# Fitting an antibody to a mycobacterial exonuclease domain

Look first at one arginine, sitting on a loop in an otherwise largely helical patch of acidic, basic and hydrophobic side chains. It belongs to our target, the 5'-3' exonuclease domain of DNA polymerase I from Mycobacterium bovis.

Here is the target: TPRQYPDFAALRGDPSDNLPGIPGVGEKTAAKWIAEYGSLRSLVDNVDAVRGKVGDALRANLASVVRNRELTDLVRDVPLAQTPDTLRLQPWDR

And here is our starting antibody Fv: VH: QVQLVQSGAEVKKPGASVKVSCKGSGYDLEDHFLHWVRQAPGQRLEWIGEIDPEPDDAYYNQKFKGRVTLTVDISASTAYMELSSLRSEDTAVYYCARRELLPIGGFALVVWGQGTLVTVSS VL: DVVMTQSPLSLPVTPGEPASISCRSSQSFLGSRGKNYLNWYLQKPGQSPQLLIYGASNRFSGVPDRFSGSGSGTDFTLKISRVEAEDVGVYYCMQYMHYPETFGQGTKVEIK

Modelled complex:
Amino acid sequence: TPRQYPDFAALRGDPSDNLPGIPGVGEKTAAKWIAEYGSLRSLVDNVDAVRGKVGDALRANLASVVRNRELTDLVRDVPLAQTPDTLRLQPWDR
Amino acid sequence: QVQLVQSGAEVKKPGASVKVSCKGSGYDLEDHFLHWVRQAPGQRLEWIGEIDPEPDDAYYNQKFKGRVTLTVDISASTAYMELSSLRSEDTAVYYCARRELLPIGGFALVVWGQGTLVTVSS
Amino acid sequence: DVVMTQSPLSLPVTPGEPASISCRSSQSFLGSRGKNYLNWYLQKPGQSPQLLIYGASNRFSGVPDRFSGSGSGTDFTLKISRVEAEDVGVYYCMQYMHYPETFGQGTKVEIK
Repeated sequence: TPRQYPDFAALRGDPSDNLPGIPGVGEKTAAKWIAEYGSLRSLVDNVDAVRGKVGDALRANLASVVRNRELTDLVRDVPLAQTPDTLRLQPWDR
Repeated sequence: QVQLVQSGAEVKKPGASVKVSCKGSGYDLEDHFLHWVRQAPGQRLEWIGEIDPEPDDAYYNQKFKGRVTLTVDISASTAYMELSSLRSEDTAVYYCARRELLPIGGFALVVWGQGTLVTVSS
Repeated sequence: DVVMTQSPLSLPVTPGEPASISCRSSQSFLGSRGKNYLNWYLQKPGQSPQLLIYGASNRFSGVPDRFSGSGSGTDFTLKISRVEAEDVGVYYCMQYMHYPETFGQGTKVEIK
């Protein structure tokens, strides 16, 4: 949903906004995490329970992820926000 | 309402396999991890593994040495746990349970199936 | 596997009196974000487990306020301020920080 896009972008990155992604974490992993955890905040709050190499990558890059989320909020707060209603769990066209 | 309904009790011989089903209703199976937990008579609960129904990715307790396989059939809203090379110590009640995100950001196994007794005897 | 030790293992209680159950481990369940990865479950006779407390201290929806959880890291406590007949069963702590997830031995609470 539009409400999940900032959380998704913080995890996957957004090259068009110069937001770096997490090594080893692509669109599929980011979307799955957001669907399961409901939000980036919930994912980060449970970070020590995230399994696999992608979980290790998330833990190592927490500061970057939190910063990306804050930057995405600034974009969303722009007065003429263009909300990508169709990008809920379907990230950038790739 | 979310429900998990498991298949009925099974009696098996040592060396055989058993496949326990867990049918979910009231939600989209693909949206939640399912966990499998067992309880031998008079013993504590024991975690077997978990499965992400989409993309069908499972993670197992190494204690079972590759004897367990977790699968899902999304179109039937049903998850399966298959345990092979059965031993008498595998006699237990087997539960499926759905992992849920709770308020304040906690995870827990909230919705449990009713349990399936698997008895392994000669 | 992480071993969790519950005490007591058997707890006969007079109705209306308090009960206290301990769960201890040599490994910490306190995560880097200050969260404790420990839950408490009750398994009533003949039933599936049911969630009581999550994150060490958060009462699950519908659980009576006589149940409370406390502790952090390696030491956790579940308290029942006034035990009722419906509280009989086996109480388990469960950790989900360290693979594989593990449960305590269980504490059987019964009316004496």

Nothing here is measured: the structures and all effects on binding are computed. Numbering runs sequentially along each chain. Antibody residues are labelled heavy-chain or light-chain; the rest, like our arginine, R51, are the target's. In each trial, a script makes replacements in the best design so far, the incumbent.

## Trial 1

We begin with light-chain H98K and E101D, in CDR-L3. The starting antibody cannot be placed reliably, so we have no old contacts to inspect.

The pair is predicted to improve binding and is kept. Light-chain D101 forms a salt bridge with R51, while light-chain K98 finds no lasting partner. The shorter acid may suit the arginine, though we cannot separate the two replacements.

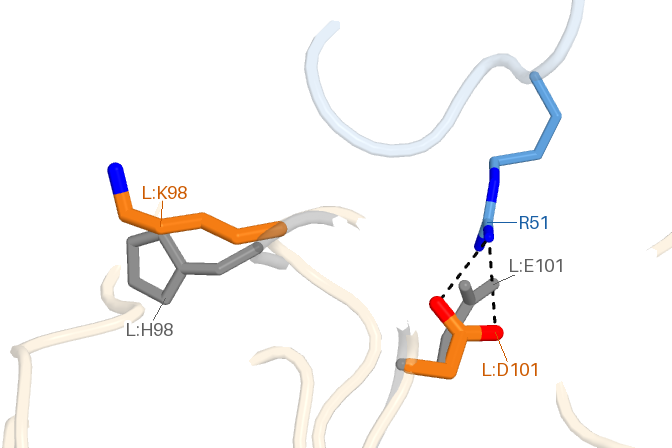
Light-chain E101D and H98K with target R51, the old binder overlaid on the new pose; old side chains are gray, new ones orange and target residues blue. Each close-up shows one of several predicted models, with close polar atoms joined by dashes; the text goes by what most predictions agree on, which may be fewer bonds.

## Trial 2

Next come heavy-chain H35D and E50F, with light-chain Y96K. The glutamate lies against R51 in a salt bridge; the histidine grazes R51, and the tyrosine grazes A49 and R51.

Predicted affinity decreases sharply, and the incumbent stays. No reliable pose emerges. Removing an acid and adding a lysine beside the arginine plausibly spoils its surroundings.

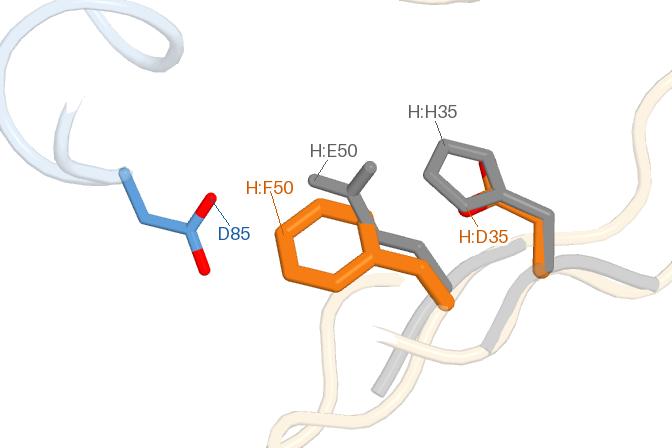
Heavy-chain E50F and H35D with target D85, the old binder overlaid on the new pose.

## Trial 3

Now take heavy-chain D52Y and L101V, with light-chain S32R. The aspartate pairs with K32, the leucine rests on E36 and Y37, and the serine hydrogen-bonds to D48.

The predicted effect is positive, and we have a new incumbent. In a shifted pose, heavy-chain Y52 lies against target K32, and heavy-chain V101 against target Y37. Light-chain R32 keeps a backbone hydrogen bond to D48, adds a salt bridge to it, and reaches V47 and R59. That wider contact may outweigh repulsion from R59, but the credit belongs to the set.

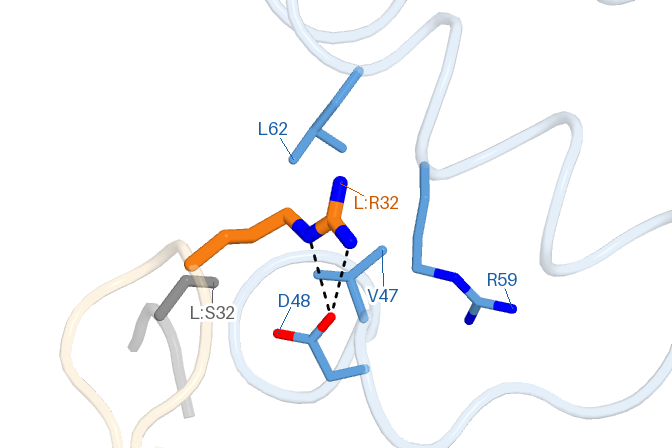
Light-chain S32R with target V47, D48, R59 and L62.

## Trial 4

Consider heavy-chain D57Q with light-chain Y37T. The aspartate forms a salt bridge with K32. The tyrosine, in CDR-L1, hydrogen-bonds to the backbone of D45, V47 and D48 and covers N46, D48 and A49.

This is predicted to be strongly deleterious and is dropped. The antibody's placement becomes uncertain. Glutamine lacks the charge, and threonine is probably too short to reach that backbone.

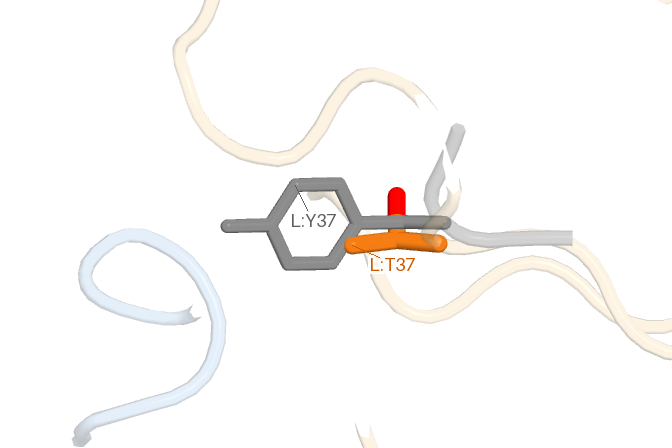
Light-chain Y37T, the old binder overlaid on the new pose.

## Trial 5

Here heavy-chain V101L and F107H, in CDR-H3, join light-chain R33S. The valine touches Y37, the phenylalanine E36, Y37 and N46, and the arginine V44.

The set is expected to hurt badly, so we keep the incumbent. The pose moves: leucine stays on Y37, histidine goes to A49 and bonds to its backbone, and serine bonds to the backbone of D45. Lost aromatic packing on Y37 may contribute.

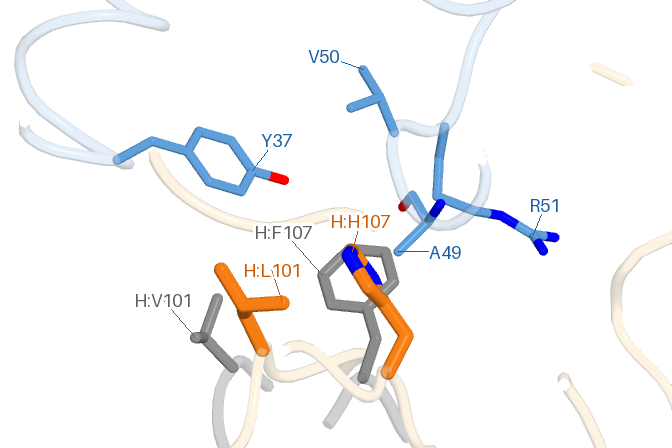
Heavy-chain F107H and V101L with target Y37, A49, V50 and R51, the old binder overlaid on the new pose.

## Trial 6

This trial pairs heavy-chain P55D and V101L. The proline, in CDR-H2, rests on K28, and the valine on Y37.

Predicted affinity decreases, and neither is kept. The aspartate gains a salt bridge with K32, but the leucine only skims Y37, S42 and N46. Perhaps the longer side chain fits less well than valine.

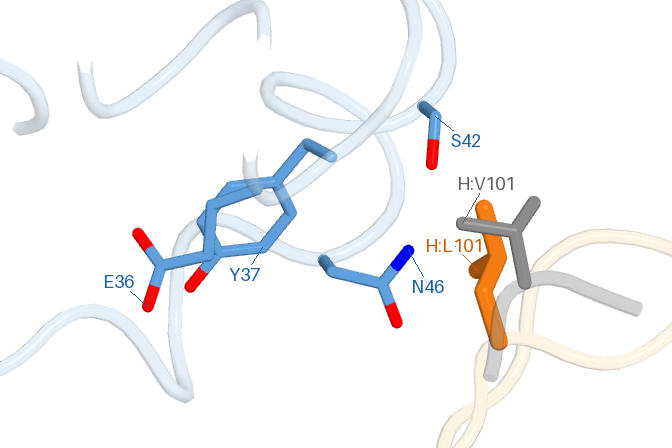
Heavy-chain V101L with target E36, Y37, S42 and N46.

## Trial 7

We turn to heavy-chain F33R and R99Y. The phenylalanine, in CDR-H1, contacts K32 and E36; the arginine, in CDR-H3, sits near the similarly charged R51.

Together they are expected to help slightly, and both enter the incumbent. Heavy-chain R33 forms a salt bridge with E36, while heavy-chain Y99 has no persistent contact. Better charge matching is a likely reason, perhaps offset by lost packing from heavy-chain W47 and F107.

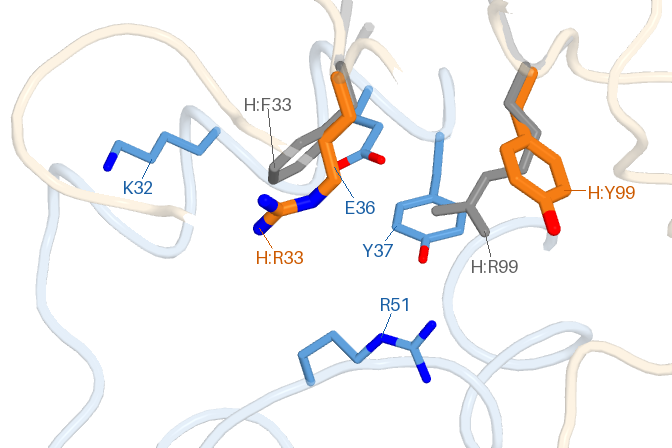
Heavy-chain F33R and R99Y with target K32, E36, Y37 and R51.

## Trial 8

What about heavy-chain V101L with light-chain R33S? The valine meets Y37, and the arginine now lies across V44 and L62.

The combination is predicted to impair binding and is set aside. Leucine still meets Y37, while serine trades the hydrophobic patch for D45, bonding to its backbone. Either that trade or the leucine's bulk could be responsible.

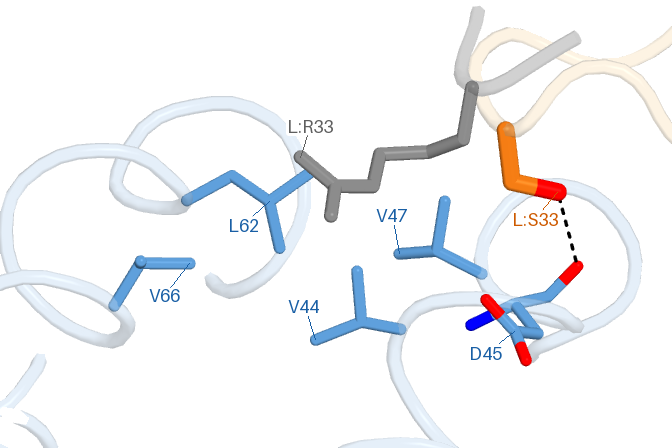
Light-chain R33S with target V44, D45, V47, L62 and V66.

## Trial 9

Next are heavy-chain E54G and light-chain R32S. The glutamate only brushes K32, whereas the arginine pairs with D48 and contacts V47, R59 and L62.

The predicted effect is negative; the incumbent holds. Glycine makes no stable contact, and serine keeps only hydrogen bonds to D48. Heavy-chain R33 also loses its salt bridge with E36, so the cost may lie partly away from the replacements.

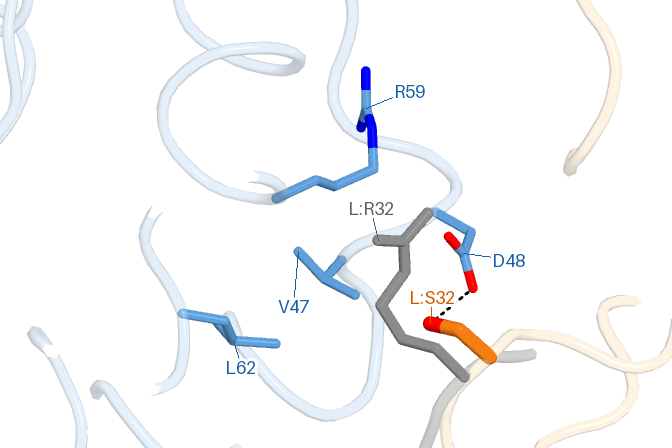
Light-chain R32S with target V47, D48, R59 and L62.

## Trial 10

Now we have heavy-chain E50N and light-chain Y96I. The glutamate pairs with R51; the tyrosine hydrogen-bonds to N46 and rests on A49.

These are predicted to impair binding severely and are discarded. There is no dependable pose to inspect. Asparagine is polar but uncharged, and isoleucine has no hydroxyl, so both losses may matter.

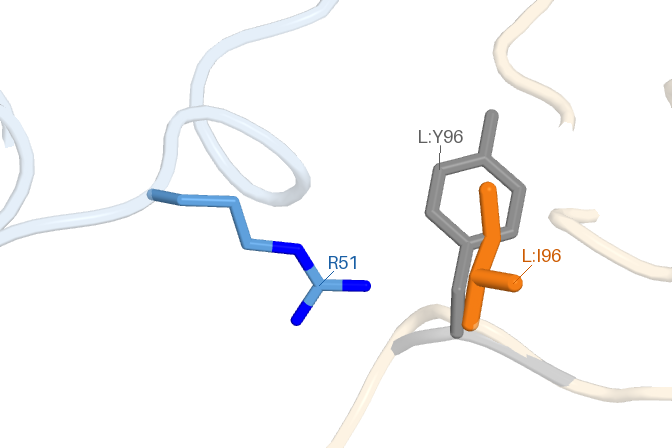
Light-chain Y96I with target R51, the old binder overlaid on the new pose.

## Trial 11

Heavy-chain D31F and R33H both fall in CDR-H1. The aspartate lightly touches A35 and E36, and the arginine has its salt bridge with E36.

Predicted affinity decreases steeply, leaving the incumbent in place. The pose is again uncertain. A mostly uncharged histidine would be a weaker partner for E36, and the bulky phenylalanine may add trouble of its own.

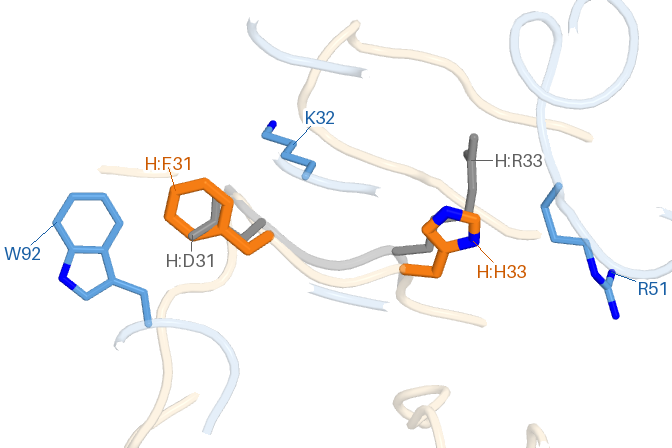
Heavy-chain D31F and R33H with target K32, R51 and W92, the old binder overlaid on the new pose.

## Trial 12

Take heavy-chain F107H with light-chain R33S. The phenylalanine sits against Y37 and N46, and the arginine against V44 and L62.

The pair is expected to hurt and is not kept. Yet histidine retains those neighbours and hydrogen-bonds to S42 and N46, while serine bonds to the D45 backbone and gives up L62. The new bonds may not repay the cost of taking polar groups out of water.

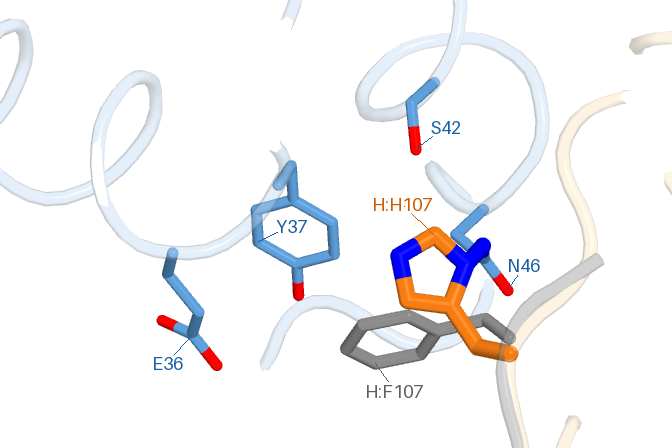
Heavy-chain F107H with target E36, Y37, S42 and N46.

## Trial 13

Light-chain R32S and R33N replace adjacent arginines in CDR-L1. The first pairs with D48 and touches V47, R59 and L62; the second covers V44 and L62.

This is predicted to be roughly neutral, and the incumbent remains. Serine scarcely reaches D48, but asparagine hydrogen-bonds to the backbone of V44 and D45. Those bonds may compensate, or trial 9's loss may owe more to its glycine. Neither arginine appears indispensable.

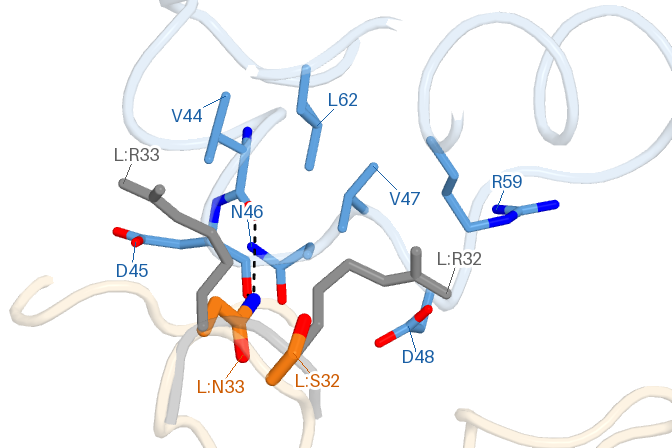
Light-chain R32S and R33N with target V44, D45, D48, R59 and L62.

## Trial 14

Here are heavy-chain R33F, Y52F and V101L. The old side chains contact target E36, K32 and Y37, respectively.

The predicted effect is strongly negative, and the set is rejected. No trustworthy pose remains. Phenylalanine at heavy-chain 33 served in earlier incumbents, so the leucine, the missing tyrosine hydroxyl or the combination probably contributes.

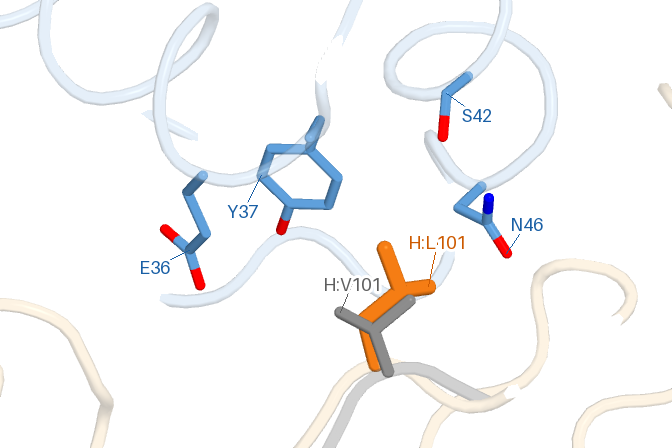
Heavy-chain V101L with target E36, Y37, S42 and N46, the old binder overlaid on the new pose.

## Trial 15

Consider heavy-chain H32I and Y59E. The histidine has no regular target partner, while the tyrosine lies over R51 and G52.

Predicted affinity decreases slightly, so the incumbent stands. Neither new side chain holds a contact. The tyrosine's packing is probably missed, and an acid placed near an arginine does not necessarily pair with it.

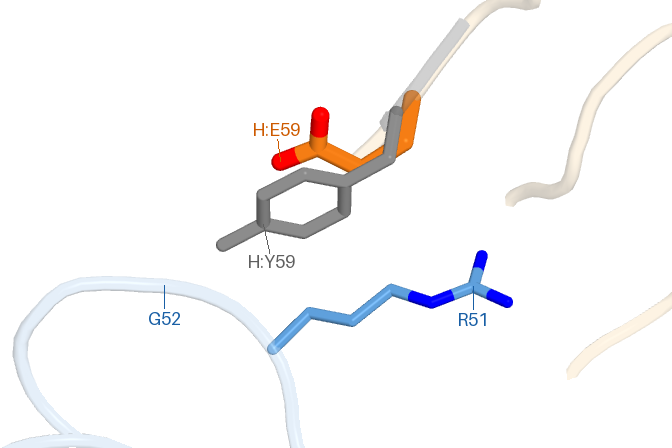
Heavy-chain Y59E with target R51 and G52.

## Trial 16

Now heavy-chain R33Y accompanies light-chain Y96I. The arginine pairs with E36, and the light-chain tyrosine contacts N46 and A49.

The replacements are predicted to be deleterious and are left behind. The pose shifts, and both new residues make backbone-mediated hydrogen bonds with R51. Heavy-chain D57 and V101 lose target K32 and Y37, suggesting that gains on the loop come at the helix's expense.

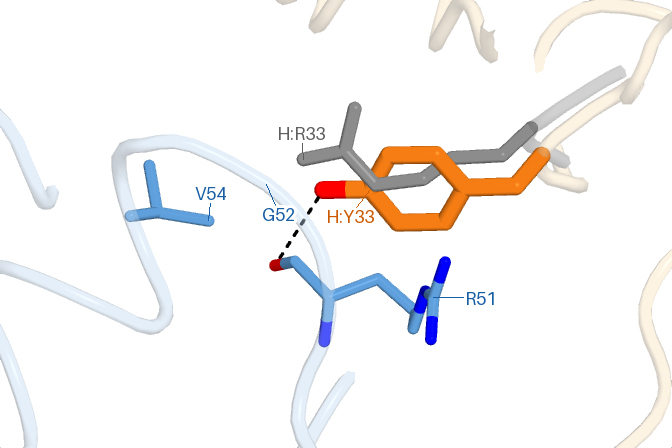
Heavy-chain R33Y with target R51, G52 and V54, the old binder overlaid on the new pose.

## What this target wants

The best design is the incumbent from trial 7: VH: QVQLVQSGAEVKKPGASVKVSCKGSGYDLEDHRLHWVRQAPGQRLEWIGEIYPEPDDAYYNQKFKGRVTLTVDISASTAYMELSSLRSEDTAVYYCARYEVLPIGGFALVVWGQGTLVTVSS VL: DVVMTQSPLSLPVTPGEPASISCRSSQSFLGRRGKNYLNWYLQKPGQSPQLLIYGASNRFSGVPDRFSGSGSGTDFTLKISRVEAEDVGVYYCMQYMKYPDTFGQGTKVEIK

It carries heavy-chain F33R, D52Y, R99Y and L101V, with light-chain S32R, H98K and E101D. Its predicted binding is far better than the start's, with moderate confidence in the interface.

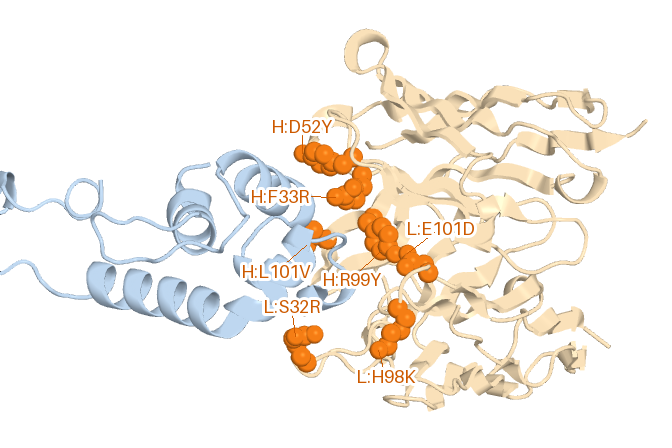
The final complex, target pale blue and binder pale orange, with side chains that differ from the start as orange spheres.

So we return to R51. The predictions favor surrounding it with acids, heavy-chain E50 and light-chain D101, and aromatic rings, heavy-chain Y59 and light-chain Y99. They also favor opposite charges on the helix: heavy-chain D57, beside heavy-chain Y52, for K32, and heavy-chain R33 for E36.

At target Y37, they favor a compact valine at heavy-chain 101 and a nonpolar ring at heavy-chain 107. Along D45 to A49, they favor tyrosines that both pack and hydrogen-bond, light-chain Y37 and Y96. Light-chain 32 and 33 accept either two arginines or serine followed by asparagine.

Every trial combines replacements, so these individual preferences are inferences. On that footing, the predictions argue against removing the acids at heavy-chain 50 and 57, replacing those light-chain tyrosines, restoring leucine at heavy-chain 101, or making heavy-chain 107 polar.